Engineer: The target is the FDX-ACB domain of the phenylalanine--tRNA ligase beta subunit from Geobacter sulfurreducens: SRFPDTFRDIAILVADETPAADIVRCIDGLRIREIESAAVFDLYKGVHVPEGKKSIAVRVRYRSTEKTLSDDEVSPLHQKVVDSLVAKLGATIR

The starting antibody Fv, numbered sequentially along its heavy (H:) and light (L:) chains, is: VH: EVQLVESGGGLVKPGGSLKLSCAASGFTFSDHPMSWVRQSPEKRLEWVATISNRGSSTYYPDSVKGRFTISRDNAKNTLYLQMSSLRSDDTAIYYCTRSDPFILAIAYWGQGTILTVSS VL: DIVVTQSPKFMSTSAGDRVSITCKARQDISNVLNWYQQKPGQSPKLLIYRASNRDTGVPDRFTGSGSGTDFTLTISSVQSEDVADYFCQQDKKYPLTFGAGTKLELK

Predicted structure:
């Protein structure tokens, strides 16, 4: 695309047994055209995280083939992503 | 609002014992690992102990290992530090602290309770 | 233990000045370095986590940078309420360790 992407990072807590692939699948399942990609880029399981849980960082990239997306345009799309992770995977967020 | 209120500090002779408490409120206590951090009269900060949210794992630096025991009572929302074989260099303000699992750091600090170890 | 060394120990500056505090780790800690502020008579407060992320409510004038072994906290325009002690802290490996602190005062 000739238009730049933008991205948002999400830190989420999920049950230890939740596969990282389920997170990407959940986001892809929304079928939002403006989502260019979603990727897990960090995983933490240590003393700052409660037992039975892990902390995962996810980057979601938003892009349009027709224009540069504004923050006002990305925010509602991003809220749909967050709501789906909470509802489908039992994720908690900050 | 996260609140951490320490108590139990005081004056103790070398070789003595003392138990500190920290009353926690404003969050689900049993979901959070907790730590104690102390600050010397020279203002040096030192991590002293960490306990997992269920209490199954505890961690200490060599300076206090074998002398201090961190524990928690999740039914009472209370964190403890049992200290024994106290030395003058244990003199400090002891802070109850909580991690944040999204930040992955110690993010909340109580106001502290003072321990003085002196002859 | 991973020793972290802070400099300067003491800094006297004027309101509006740009100041920087450095923290050097003895070994590579990636970006796992936090900064704490302690105002007179108060408990420490988290400012910056994982080298460069501001905690909620921390003014934009506070900027953290660096990775590996060399880290910097910068205050772009010092305000009177920034008079405090500042501590770095590595969180990569137990035992968690703090720098000795930097005292910031206004002239």
């Amino acid at each position: 695309s000739r238009f730049p992407d933008t991205f948002r990072d999400i830190a989420i807590l999920v049950a230890d047994e939740t596969p990282a692939a389920d997170i990407v699948r959940c986001i892809d399942g929304l079928r939002i055209r403006e989502i260019e990609s979603a990727a897990v880029f960090d995983l933490y399981k240590g003393v700052h995280v409660p037992e039975g849980k892990k902390s995962i960082a996810v980057r979601v990239r938003y892009r349009s083939t027709e224009k540069t997306l504004s923050d006002d345009e990305v925010s509602p799309l991003h809220q749909k992503v967050v709501d789906s992770l909470v509802a489908k995977l039992g994720a908690t967020i900050r | 609002e996260v609140q951490l209120v320490e108590s139990g500090g005081g004056l103790v002779k070398p070789g003595g014992s003392l138990k500190l408490s920290c009353a926690a409120s404003g969050f689900t206590f049993s979901d959070h690992p907790m730590s104690w951090v102390r600050q010397s009269p020279e203002k040096r900060l030192e991590w002293v102990a960490t306990i997992s949210n269920r209490g199954s794992s505890t961690y200490y630096p060599d300076s206090v290992k074998g002398r201090f025991t961190i524990s928690r009572d999740n039914a009472k929302n209370t964190l403890y530090l049992q200290m024994s074989s106290l030395r003058s260099d244990d003199t400090a303000i002891y802070y109850c602290t909580r991690s944040d699992p999204f930040i992955l750091a110690i993010a909340y600090w109580g106001q502290g309770t003072i321990l003085t170890v002196s002859s | 233990d991973i020793v972290v060394t802070q400099s300067p120990k003491f800094m006297s500056t004027s309101a509006g000045d740009r100041v920087s505090i450095t923290c050097k780790a003895r070994q590579d800690i990636s970006n796992v370095l936090n900064w704490y502020q302690q105002k007179p008579g108060q408990s420490p407060k988290l400012l910056i986590y994982r080298a460069s992320n501001r905690d909620t409510g921390v003014p934009d004038r506070f900027t953290g940078s660096g990775s590996g072994t060399d880290f910097t906290l910068t205050i772009s325009s010092v305000q009177s309420e920034d008079v405090a002690d500042y501590f770095c802290q590595q969180d990569k490996k137990y035992p968690l360790t703090f720098g000795a602190g930097t005292k910031l005062e206004l002239k």

Analyst: All structures and binding outcomes here are computed estimates, and none has been measured.

Engineer: The first trial pairs H:Asn53→Thr in CDR-H2 with L:Asp91→Phe in CDR-L3. What do the original residues touch?

Analyst: H:Asn53 rests against target Pro50 and Glu51, hydrogen-bonding to the Glu51 backbone, while L:Asp91 hydrogen-bonds to target His48. Predicted binding is far weaker, and no reliable pose emerges. Lost hydrogen bonds may be responsible, but neither mutation can be singled out.

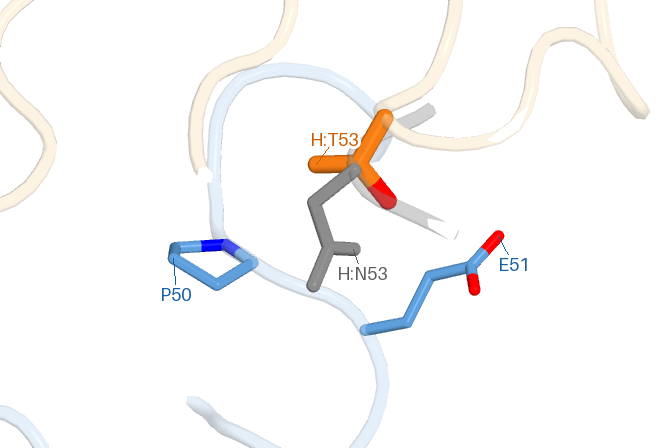
H:Asn53→Thr beside target Pro50 and Glu51, with the old side chain gray, the new one orange and target residues blue. Here and below, any dashes link polar atoms that lie close in one sampled model; a bond that most other predictions lack is treated as absent in the text.

Engineer: What about L:Asp91→Asn alone, at that same contact with target His48?

Analyst: It underperforms in silico, again with an uncertain pose. Asparagine keeps the size but drops the charge, so the histidine may prefer a carboxylate partner.

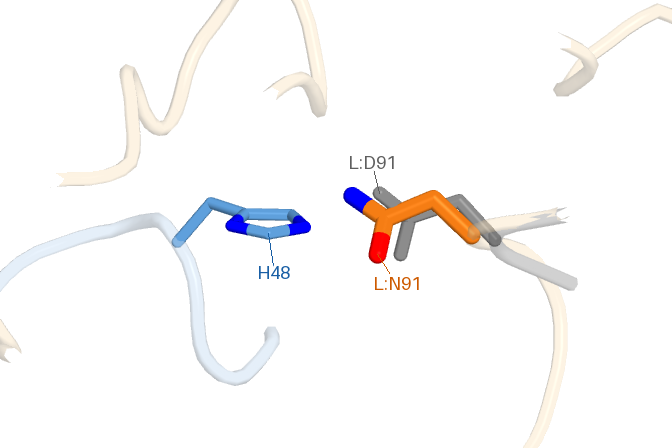
L:Asp91→Asn near target His48, with the variant laid onto the earlier pose.

Engineer: And L:Asn31→Arg in CDR-L1?

Analyst: The asparagine has no lasting contact with the target. Predicted binding is essentially unchanged, and arginine finds no regular partner either. The starting design remains the reference, our best so far.

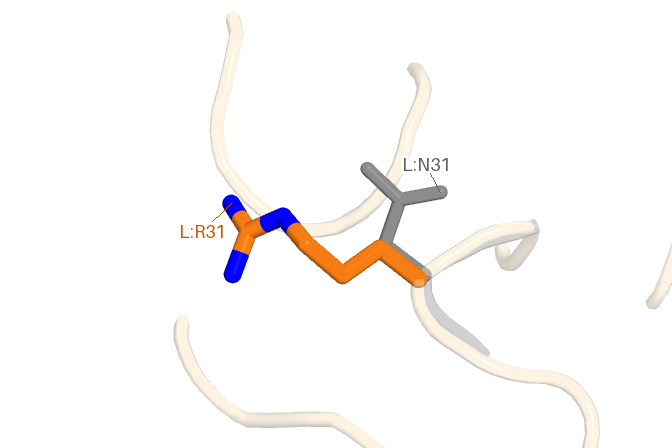
L:Asn31→Arg, with no target residue close enough to draw.

Engineer: How does H:Ser57→Lys in CDR-H2 fare?

Analyst: The serine only grazes target Glu51. The mutation is predicted to boost binding and joins the reference. Lysine also just brushes Glu51, though its positive charge may suit that acidic neighbor. Elsewhere, L:Arg50 gains a salt bridge to target Asp42, while H:Arg54 loses a backbone hydrogen bond to Glu51 and H:Tyr59 leaves target Val47, so the cause may be indirect.

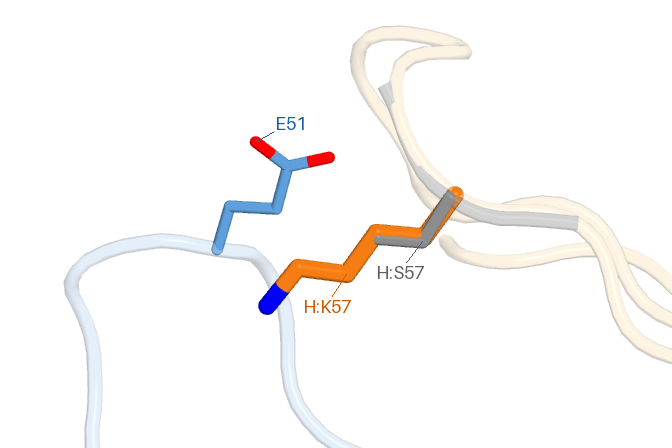
H:Ser57→Lys near target Glu51.

Engineer: Next come H:Pro33→Ala in CDR-H1 and H:Ile106→Leu in CDR-H3, together.

Analyst: The proline lies along the target loop from Val47 to Pro50, and the isoleucine skims His48. The pair outperforms the reference in silico, and both are kept. Alanine retains only a faint touch on Val47, leucine settles against His48, and H:Pro101 now reaches target Pro50. The loop may sit more comfortably, though the credit cannot be divided.

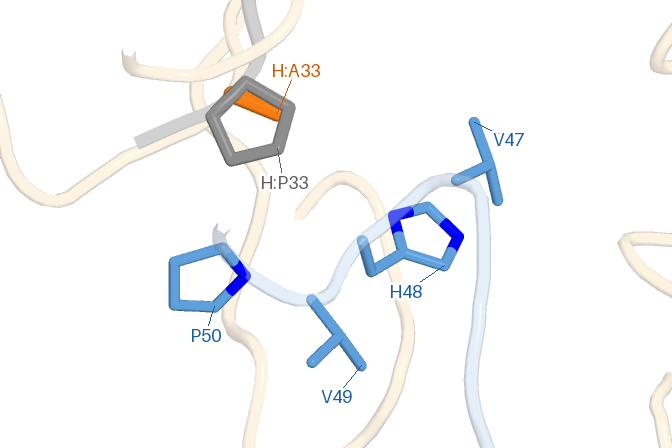
H:Pro33→Ala beside target Val47, His48, Val49 and Pro50.

Engineer: What does H:Arg54→Asp do in CDR-H2?

Analyst: The arginine lies against target Glu51. Replacing it is predicted to diminish binding sharply. Aspartate hardly reaches Glu51, and H:Ser52 and H:Ser56 lose their hydrogen bonds to it, although H:Lys57 gains a salt bridge there. Repulsion between the acids plausibly displaces the glutamate.

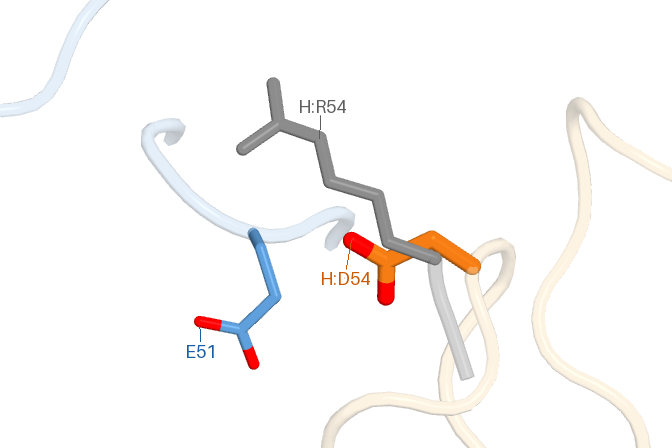
H:Arg54→Asp near target Glu51.

Engineer: And H:Phe102→Ala in CDR-H3?

Analyst: The ring nestles among target Ala11, Ile12 and Leu13 on a strand, and Thr92, Ile93 and Arg94 on a loop. With alanine, predicted binding is much weaker. Only glancing contacts with target Ala11, Ser55 and Arg94 remain, suggesting that a methyl group leaves this largely nonpolar patch uncovered.

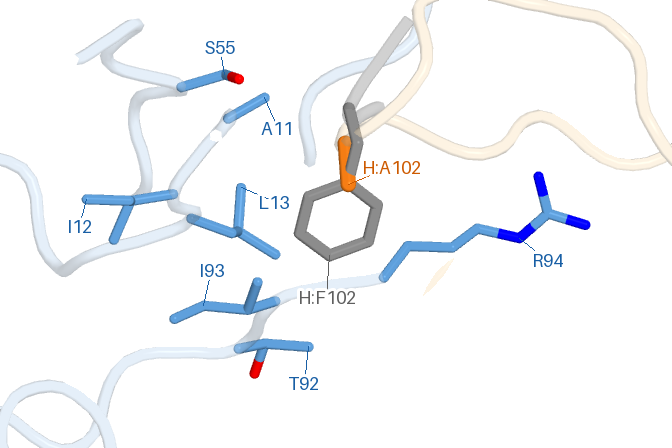
H:Phe102→Ala among target Ala11, Ile12, Leu13, Ser55, Thr92, Ile93 and Arg94.

Engineer: What happens with H:Ser52→Thr in CDR-H2?

Analyst: The serine touches and hydrogen-bonds to target Glu51. The variant underperforms in silico. Threonine keeps both interactions, so the contacts do not explain the drop.

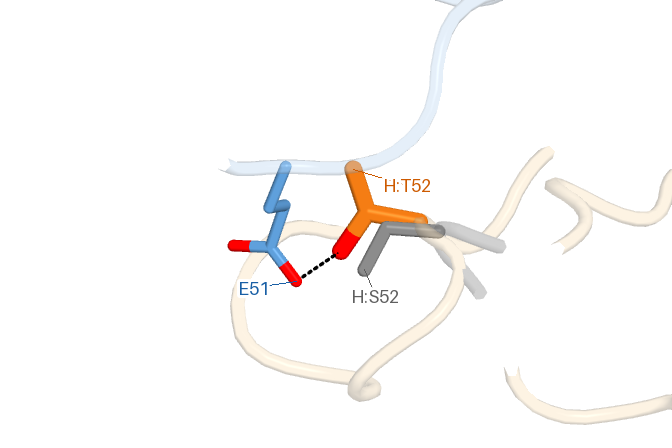
H:Ser52→Thr beside target Glu51.

Engineer: And H:Thr50→Val, in the same loop?

Analyst: The threonine sits against target Val47. Predicted binding falls steeply. Yet valine keeps that contact, and L:Tyr94 gains a hydrogen bond to the Val47 backbone. The missing hydroxyl may matter within the antibody, but the interface offers no clear explanation.

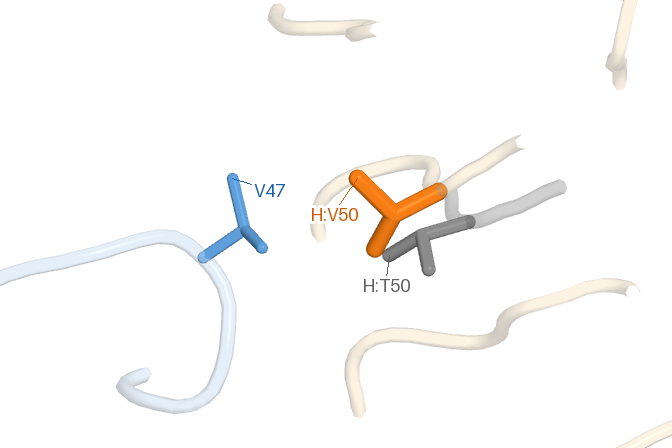
H:Thr50→Val beside target Val47.

Engineer: Back at the arginine that meets target Glu51, how does H:Arg54→Gly compare?

Analyst: It is predicted to diminish binding, though less than aspartate does. Glycine makes scant contact with Glu51. Together, the variants suggest that losing the long, positive side chain is costly, and that adding negative charge costs more.

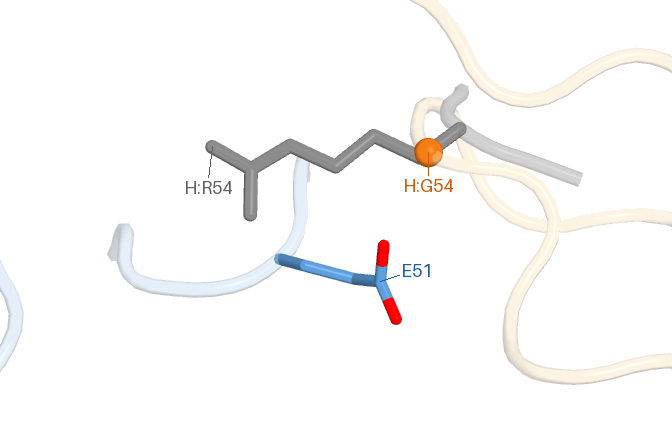
H:Arg54→Gly near target Glu51.

Engineer: What about H:Pro101→Ser in CDR-H3?

Analyst: The proline contacts target Leu13 and Pro50, and its backbone hydrogen-bonds to target Ser55. Serine underperforms badly in silico, leaving no trustworthy pose. Proline probably supplies both a nonpolar surface and the rigidity that positions neighboring H:Phe102.

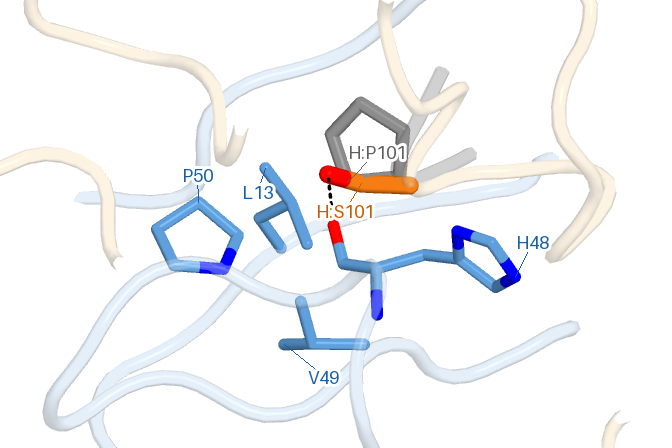
H:Pro101→Ser near target Leu13, His48, Val49 and Pro50.

Engineer: Moving to CDR-L2, what comes of L:Arg50→Thr?

Analyst: The arginine forms a salt bridge with target Asp42. Predicted binding is far weaker after the swap. Threonine holds no consistent target contact, presumably lacking both the reach and the charge.

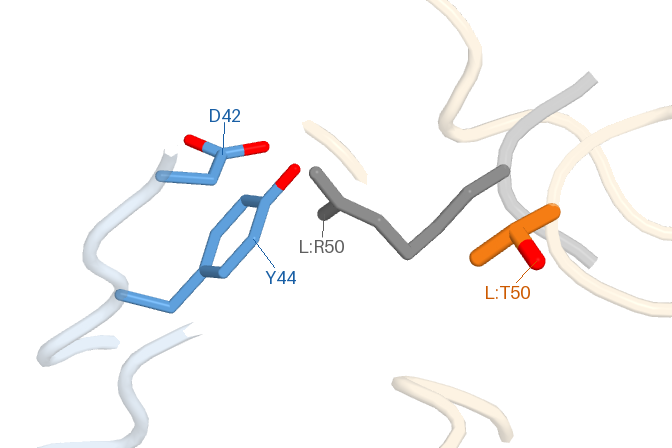
L:Arg50→Thr near target Asp42 and Tyr44.

Engineer: And L:Asp55→Gln in that loop?

Analyst: The aspartate makes a salt bridge with target Arg94. This mutation is predicted to diminish binding. Glutamine still hydrogen-bonds to Arg94, but a neutral amide seems an incomplete substitute for the charge pair.

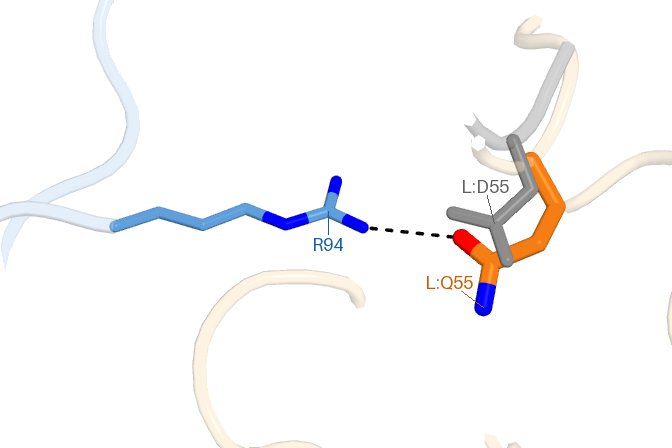
L:Asp55→Gln beside target Arg94.

Engineer: Suppose H:Phe102→Glu is combined with L:Arg50→Phe?

Analyst: That replaces the ring between the target's Leu13 strand and Arg94 loop, along with the partner of target Asp42. The pair underperforms by a wide margin in silico, and the pose moves. Glutamate contacts only Leu13 and Arg94, while the new phenylalanine meets Ala11 and Arg94.

Among other rearrangements, L:Lys92 takes over the bridge to Asp42, but the bonds from H:Pro101 to target Ser55 and from L:Asp55 to Arg94 disappear. Both mutations remove interactions that appear valuable, so either could contribute.

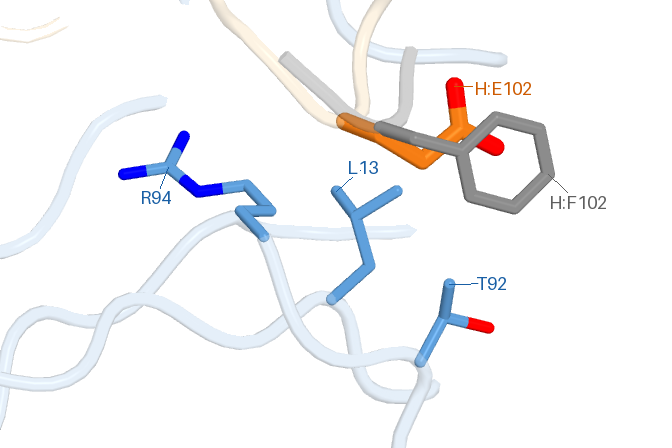
H:Phe102→Glu near target Leu13, Thr92 and Arg94, with the old binder laid onto the new pose.

Engineer: How about H:Phe102→Trp, on the same patch of target Ala11 to Leu13 and Thr92 to Arg94?

Analyst: Predicted binding is stronger, making this the new reference. Tryptophan preserves the ring's contacts and adds a hydrogen bond to the Thr92 backbone, although H:Thr50 loses touch with target Val47. The indole likely suits a site that offers nonpolar surface beside a backbone carbonyl.

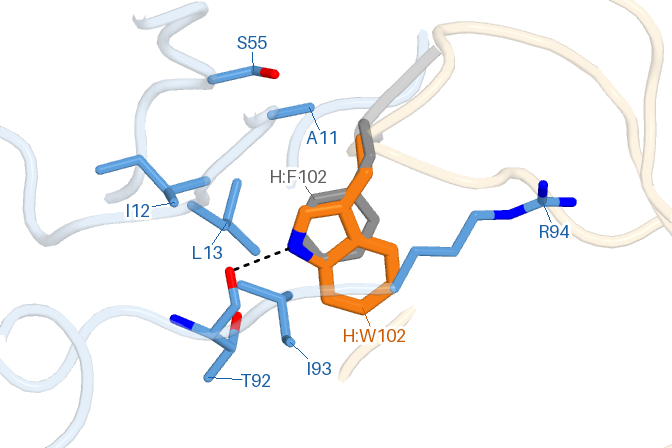
H:Phe102→Trp among target Ala11, Ile12, Leu13, Ser55, Thr92, Ile93 and Arg94.

Engineer: Which design is best overall?

Analyst: The one carrying H:Pro33→Ala, H:Ser57→Lys, H:Phe102→Trp and H:Ile106→Leu. Its predicted binding is far stronger than the starting design's, with moderate confidence in the modelled interface. Its sequence is: VH: EVQLVESGGGLVKPGGSLKLSCAASGFTFSDHAMSWVRQSPEKRLEWVATISNRGSKTYYPDSVKGRFTISRDNAKNTLYLQMSSLRSDDTAIYYCTRSDPWILALAYWGQGTILTVSS VL: DIVVTQSPKFMSTSAGDRVSITCKARQDISNVLNWYQQKPGQSPKLLIYRASNRDTGVPDRFTGSGSGTDFTLTISSVQSEDVADYFCQQDKKYPLTFGAGTKLELK

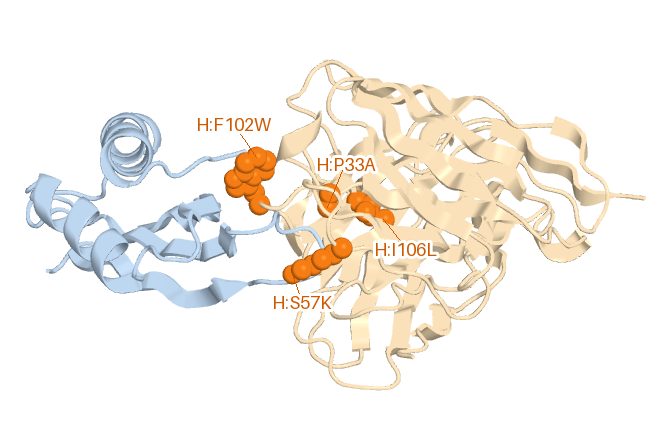
The final complex, with the target pale blue, the binder pale orange and side chains that differ from the start as orange spheres.

Engineer: So what does this target want from a binder?

Analyst: The predictions favor a large aromatic at H:102, with tryptophan the best tried, covering the patch between the target's Leu13 strand and Thr92 backbone. Beside it, they favor rigid H:Pro101.

Around that core, they favor matched charges: L:Arg50 for target Asp42, L:Asp55 for Arg94, and L:Asp91 facing His48. Target Glu51 appears to suit the small hydrogen-bond donors H:Ser52 and H:Ser56, with positive H:Arg54 and H:Lys57 nearby. H:Ala33 and H:Leu106 are favored as a pair along the target's His48 loop.

The predictions argue against shrinking the aromatic, neutralizing those charged partners or placing an acid at H:54. Even conservative swaps at H:Thr50 and H:Ser52 are disfavored, despite keeping their contacts.